# Fitting a minibinder to an AMIN-like domain

How does a small protein grip a surface that mixes charged side chains, aromatic rings and exposed loop backbone? Charges and backbone groups need partners to replace the water they lose, while rings generally suit nonpolar neighbours. That is the problem posed by this site on an AMIN-like domain-containing protein from a Gemmatimonadota bacterium.

Target sequence: MVPPGSQDTGFAGTTSAVHRPRPGVPPRILRAVDAKVNPGYDRVTFEFTGDSLPGYHVEYTSGPVRRCGSGDPVVVAGAGRLVVRLEPAQAHDERGNAMFTERDRTLGLPAVKDMKLVCDFEGQVEWVLGVAVAGPYRVSELAGPARLVLDVRHGR

Starting binder, 79 residues: MRRIRAELERDGIKARAELVGETASLTLERPDGSIVTATLTMIRNLAGYVTFKPSEPMGINDKEQAAAWLVRRKVRKQL

All structures and binding outcomes here come from computation, not from measurement. Each design is made from and compared with the reference, the best binder so far, which is initially the starting sequence.

## Design 1

Should we expect K53E+R73K to leave binding intact, or change it? Binder strand residue K53 grazes target E87 and Q124, while R73, on the helix, hydrogen-bonds to the backbone of target E94.

The prediction is a change for the worse, so the reference stays. No reliable pose emerges. Placing a negative charge near target E87 may be unfavourable, but the two mutations cannot be separated.

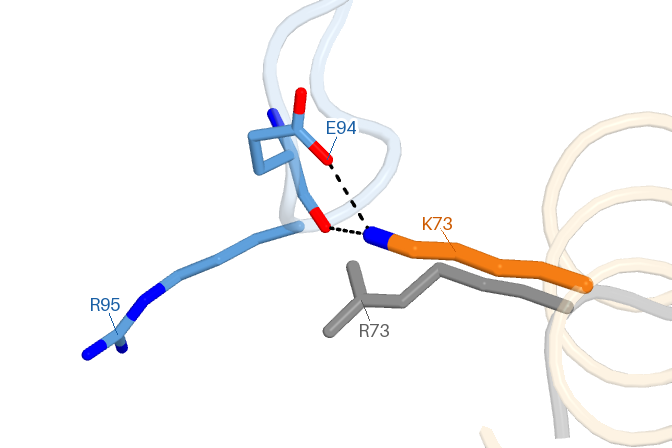
R73K beside target E94 and R95, with the old side chain gray, the new one orange and target residues blue. In every panel, a dashed line is a polar contact in that particular model; the description keeps to bonds found in a majority of the models.

## Design 2

Should R10F+R73Q go into affinity maturation? Binder R10, on the first strand, hydrogen-bonds to target N97 and the R95 backbone; binder R73 bonds to the target's E94 backbone.

The pair is optional: predicted binding is about the same, and it is not kept. Neither new residue holds a steady contact, and binder L70 leaves target R95. Binder K53 gains a salt bridge to target E87, so either that compensates or the lost hydrogen bonds are worth little.

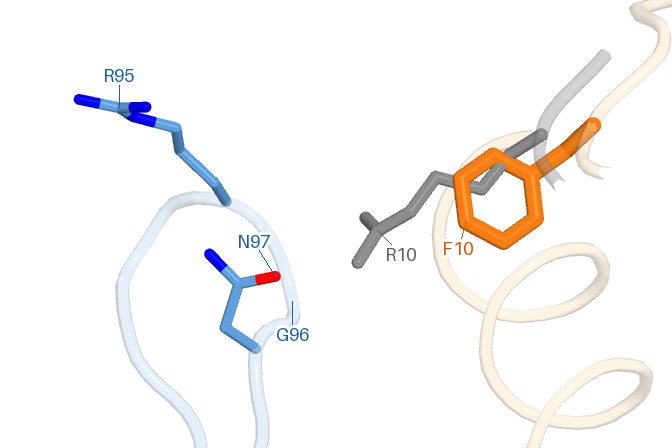
R10F beside target R95, G96 and N97.

## Design 3

What does N45S+I60V mean for binding? Binder strand residue N45 has no lasting target contact, while loop residue I60 shares a backbone hydrogen bond with target G69.

Predicted binding is reduced, and the pair is dropped. The binder cannot be placed with confidence. Valine retains the same backbone groups, so any cost may lie in side-chain packing or in the accompanying strand mutation.

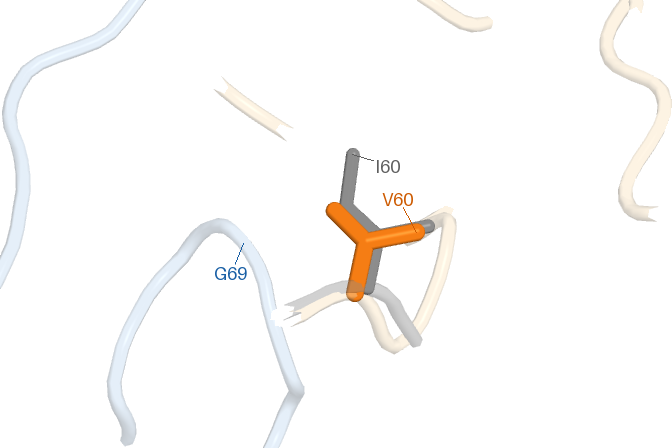
I60V laid onto the reference pose, beside target G69.

## Design 4

Would P54V+W69A hurt how this binder sticks? Binder loop residue P54 rests against target F121. On the helix, W69 hydrogen-bonds to target H92 and lies against H92, E94 and G96.

Yes, it is predicted to hurt badly, and the reference stands. No dependable pose results. Alanine can replace neither tryptophan's broad ring nor its hydrogen-bond donor, a plausible cause, although losing proline's rigidity may also matter.

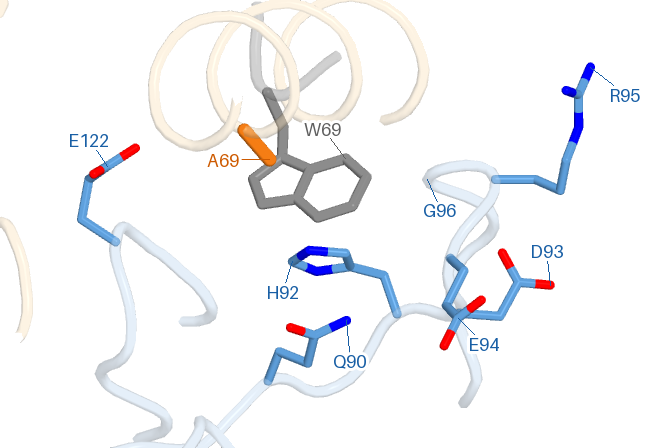
W69A laid onto the reference pose, among target Q90, H92, D93, E94, R95, G96 and E122.

## Design 5

Does M58N make the binder stick better? This loop methionine only brushes target G69.

No, modelled binding is worse, so methionine stays. The variant's pose is uncertain, and such a light original contact explains little. Perhaps the short, polar asparagine changes how the loop presents its backbone to the target.

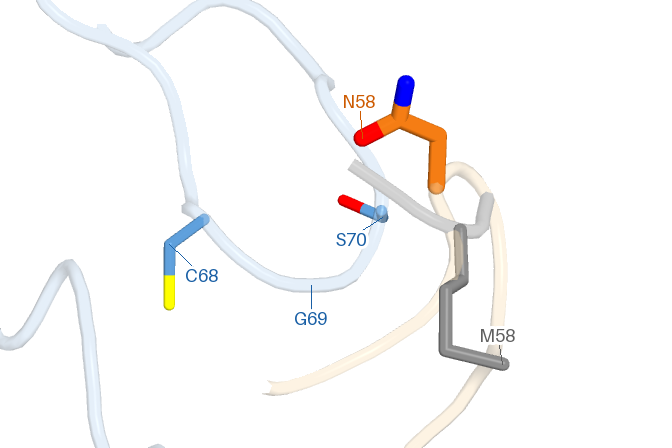
M58N laid onto the reference pose, near target C68, G69 and S70.

## Design 6

Is Y49F likely to preserve binding or alter it? Binder Y49 sits on a strand and leans on target P88.

Binding is predicted to stay intact, and the reference is unchanged. Phenylalanine makes no persistent target contact, suggesting that neither the tyrosine hydroxyl nor the contact with P88 contributes much.

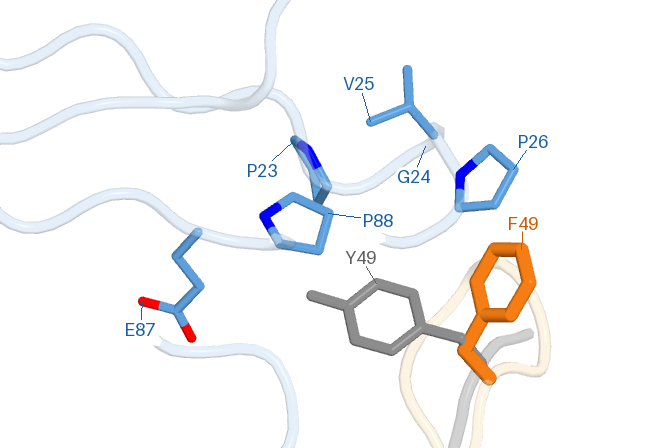
Y49F near target P23, G24, V25, P26, E87 and P88.

## Design 7

Does Y49K+I60Y belong in affinity maturation? Binder Y49 touches target P88, and binder I60 pairs its backbone with target G69.

No, it seems to undermine computed binding and is set aside. The bound arrangement is unresolved. Tyrosine may crowd the binder's loop, or lysine may be a poor substitute for a ring at position 49.

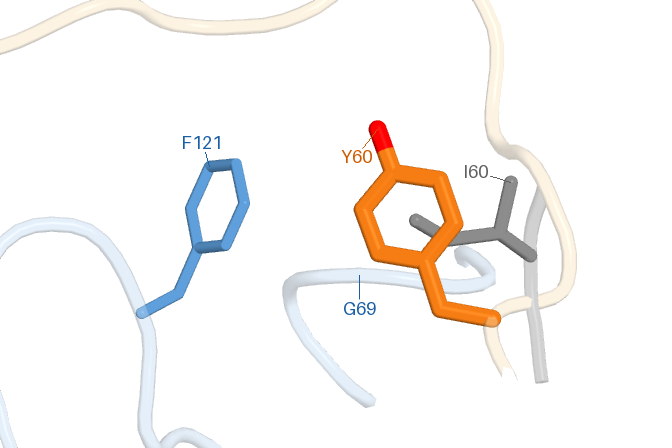
I60Y beside target G69 and F121.

## Design 8

What is the binding consequence of Q65R? This glutamine on the binder's helix lightly touches target G69 and D120.

Reduced binding is predicted, so glutamine remains. There is no trustworthy pose to inspect. Arginine might look a natural partner for D120, but its longer side chain may lack the room or geometry for a salt bridge.

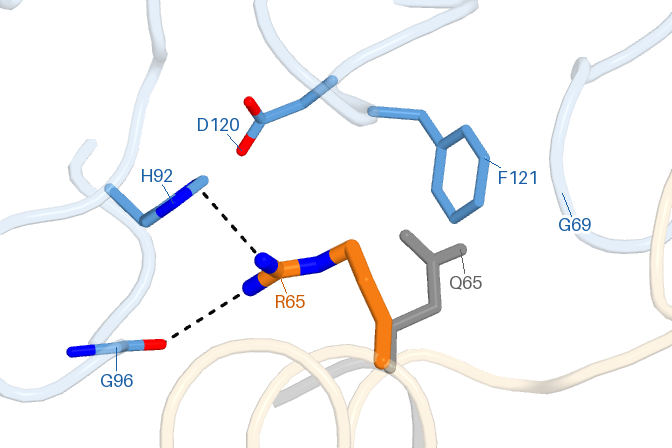
Q65R among target G69, H92, G96, D120 and F121.

## Design 9

Would R16K+A24L+S55P weaken the binder's hold? R16 and A24 lie on binder strands and S55 in a loop, none in steady contact with the target.

No, it is actually predicted to help, and all three mutations enter the new reference. The replacements make no steady target contacts either, so contacts do not explain the gain. Proline might stiffen the loop, or leucine support the fold, but neither is tested alone.

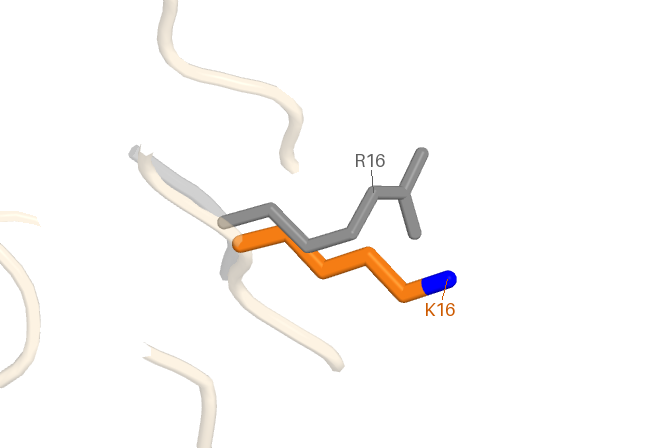
R16K, with no target residue close enough to draw.

## Design 10

Does R2K+R73N improve the grip on the target? Binder R2, in a loop at the start of the chain, has no regular target partner, and R73 now only skims target E94.

Yes, computed binding improves, and both mutations join the reference. Neither new side chain engages the target consistently, but binder F52 now packs against target E122, and binder R72 against target F121. A small settling of the interface could account for the gain.

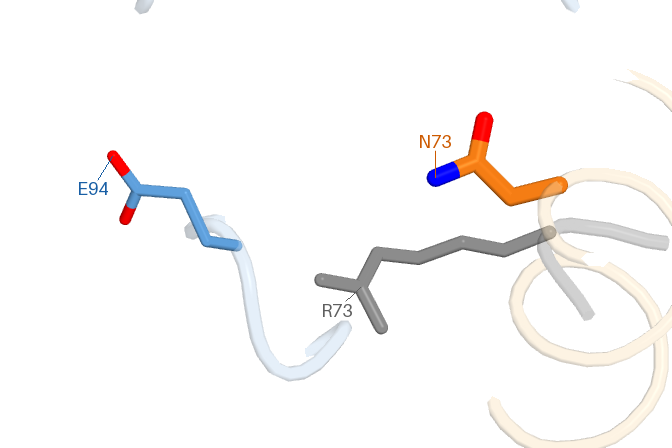
R73N beside target E94.

## Design 11

Should we expect R10S+G59K+A66I to change binding? Binder R10 hydrogen-bonds to target R95 and N97, loop residue G59 pairs with the target's G69 backbone, and helix residue A66 just reaches target G96.

Yes, predicted binding becomes far worse, and the trio is discarded. S10 loses the hydrogen bonds, K59 keeps the backbone bond, and I66 presses against G96. These contacts do not clearly explain so large a loss. Lysine may strain a loop shaped around glycine, or isoleucine may wedge the helix outward.

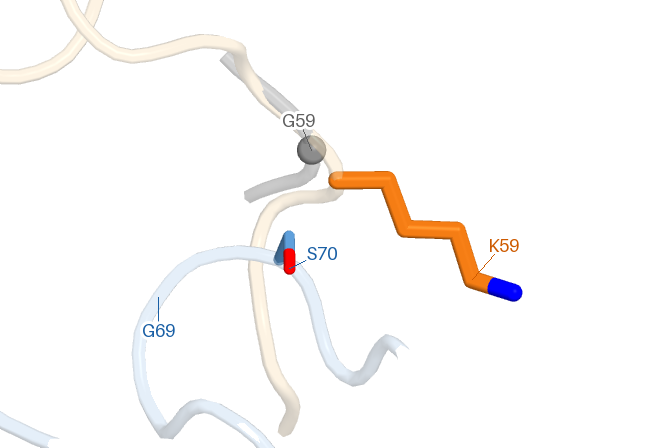
G59K beside target G69 and S70.

## Design 12

Should R76F be taken into affinity maturation? R76, on the binder's helix, forms a salt bridge with target E122.

No, it is predicted to undermine binding severely, so arginine stays. No convincing pose is found. Phenylalanine cannot pair with a carboxylate, and because it is the only change, the lost salt bridge is a likely cause.

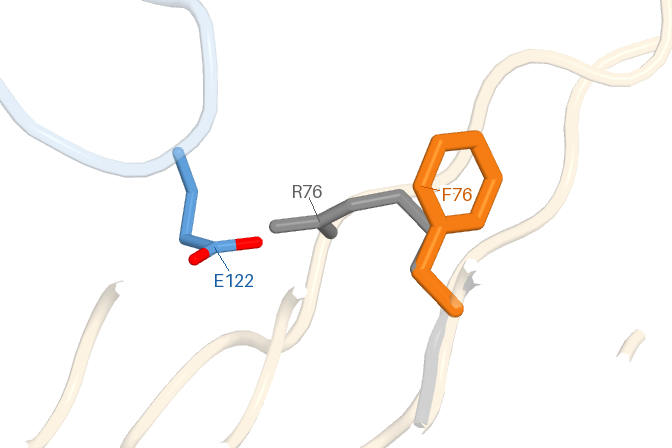
R76F laid onto the reference pose, beside target E122.

## Design 13

How does R10T+P57L+R76Y affect binding? Binder R10 bonds to target R95 and N97, loop residue P57 rests on target G71, and R76 pairs with target E122.

Modelled binding is greatly reduced, and none is kept. The pose is undetermined. Another aromatic replacement for R76 could be enough to explain this, so the result says little about the other two positions.

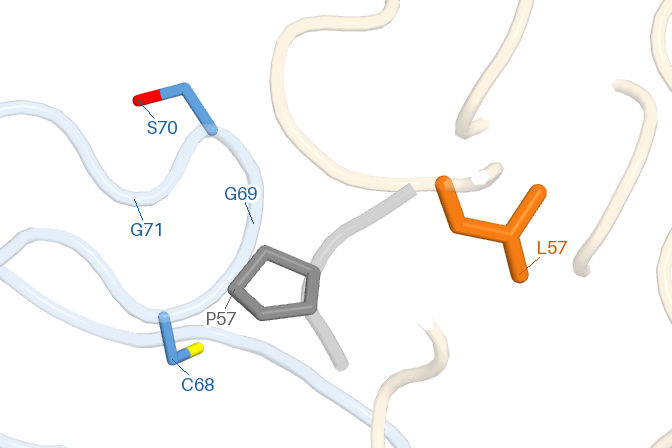
P57L laid onto the reference pose, near target C68, G69, S70 and G71.

## Design 14

Would F52L+A66F hurt binding? Binder strand residue F52 lies against target E122 and hydrogen-bonds to it through its own backbone. Binder A66 grazes target G96.

Yes, a large loss is predicted, and the reference holds. The binder has no well-defined placement. Both designs that enlarge A66 fare very poorly, hinting at limited room there, although each carries other mutations and losing the F52 ring could also contribute.

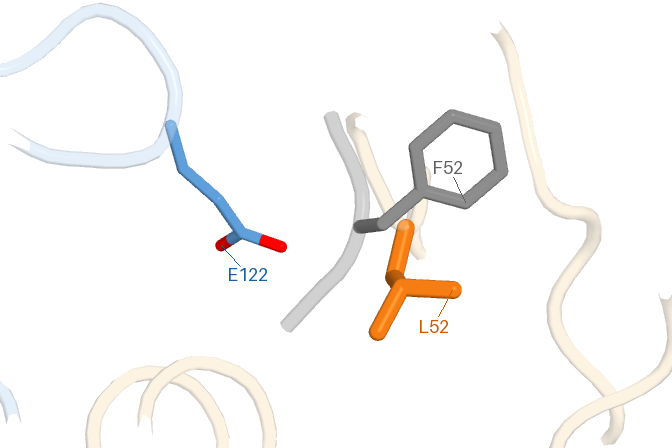
F52L beside target E122.

## Design 15

Does R72L make the binder hold on more tightly? Helix residue R72 packs against target F121 and E122 and forms a salt bridge with E122.

Yes, predicted binding improves greatly, and this becomes the reference. L72 keeps both packing contacts without the salt bridge. Binder A47 now reaches target V25, K53 hydrogen-bonds to the target's E122 backbone, and I60 recovers its backbone bond with target G69, while F52 stops packing against E122.

Leucine probably suits the F121 ring better and avoids partly burying a charge, while binder R76 still supplies a positive partner for E122. Two salt bridges to the same residue need not be equally valuable.

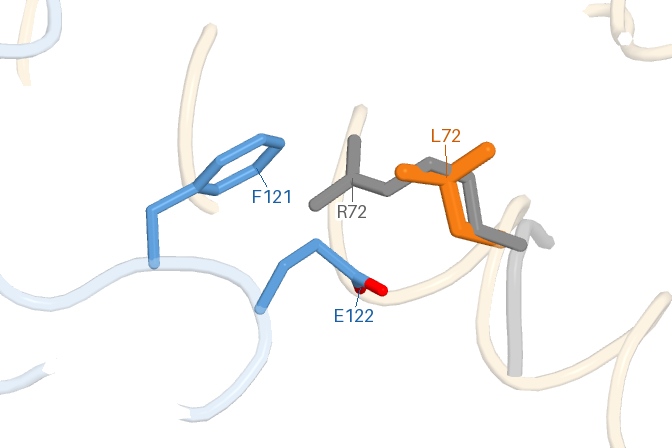
R72L beside target F121 and E122.

## Design 16

Will R10Q leave binding intact, or shift it? Binder R10 still hydrogen-bonds to target N97 and the R95 backbone.

Binding is expected to remain about the same, and the mutation is not adopted. Q10 finds no steady partner, and binder W69 loses its packing against target E94. The arginine's hydrogen bonds seem dispensable, perhaps because water readily replaces them.

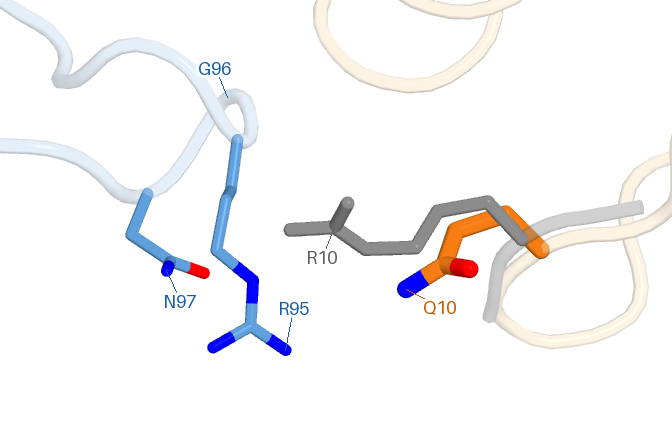
R10Q beside target R95, G96 and N97.

## What this target wants from a binder

The best overall is design 15, which carries R2K+R16K+A24L+S55P+R72L+R73N. It is predicted to bind far better than the start, with a confidently modelled interface.

Final sequence: MKRIRAELERDGIKAKAELVGETLSLTLERPDGSIVTATLTMIRNLAGYVTFKPPEPMGINDKEQAAAWLVLNKVRKQL

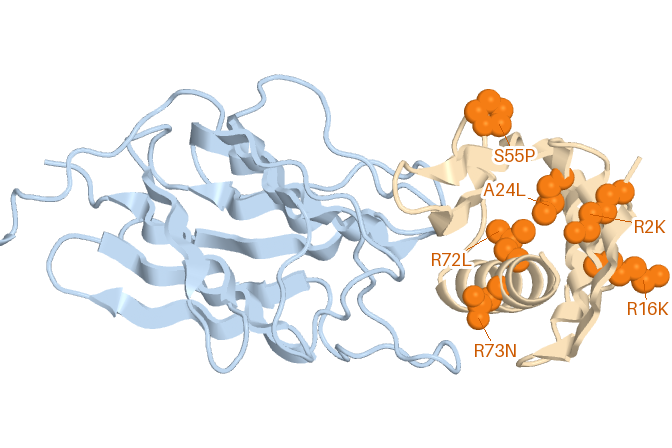
The whole final complex, with the target pale blue, the binder pale orange and side chains that differ from the start as orange spheres.

The predictions favor nonpolar cover around target F121 and E122, with a positive charge beside it. The clearest single-mutation evidence supports leucine over arginine at binder position 72, and arginine over phenylalanine at 76. Binder W69 spans target H92, E94, G96, F121 and E122, and appears to need its large ring, though it is only replaced together with P54. Binder P54, M58, Q65 and A68 also surround target F121.

They also favor preserving the binder loop whose M58, G59 and I60 backbones hydrogen-bond to target G69, since every design that alters these residues does worse. Nearby, binder D62 forms a salt bridge with target R103, whose importance is untested.

Binder positions 10 and 73 appear not to need arginine, and 49 accepts phenylalanine. The predictions argue against asparagine at 58, arginine at 65, aromatic residues at 76 and, less certainly, bulky side chains at 66.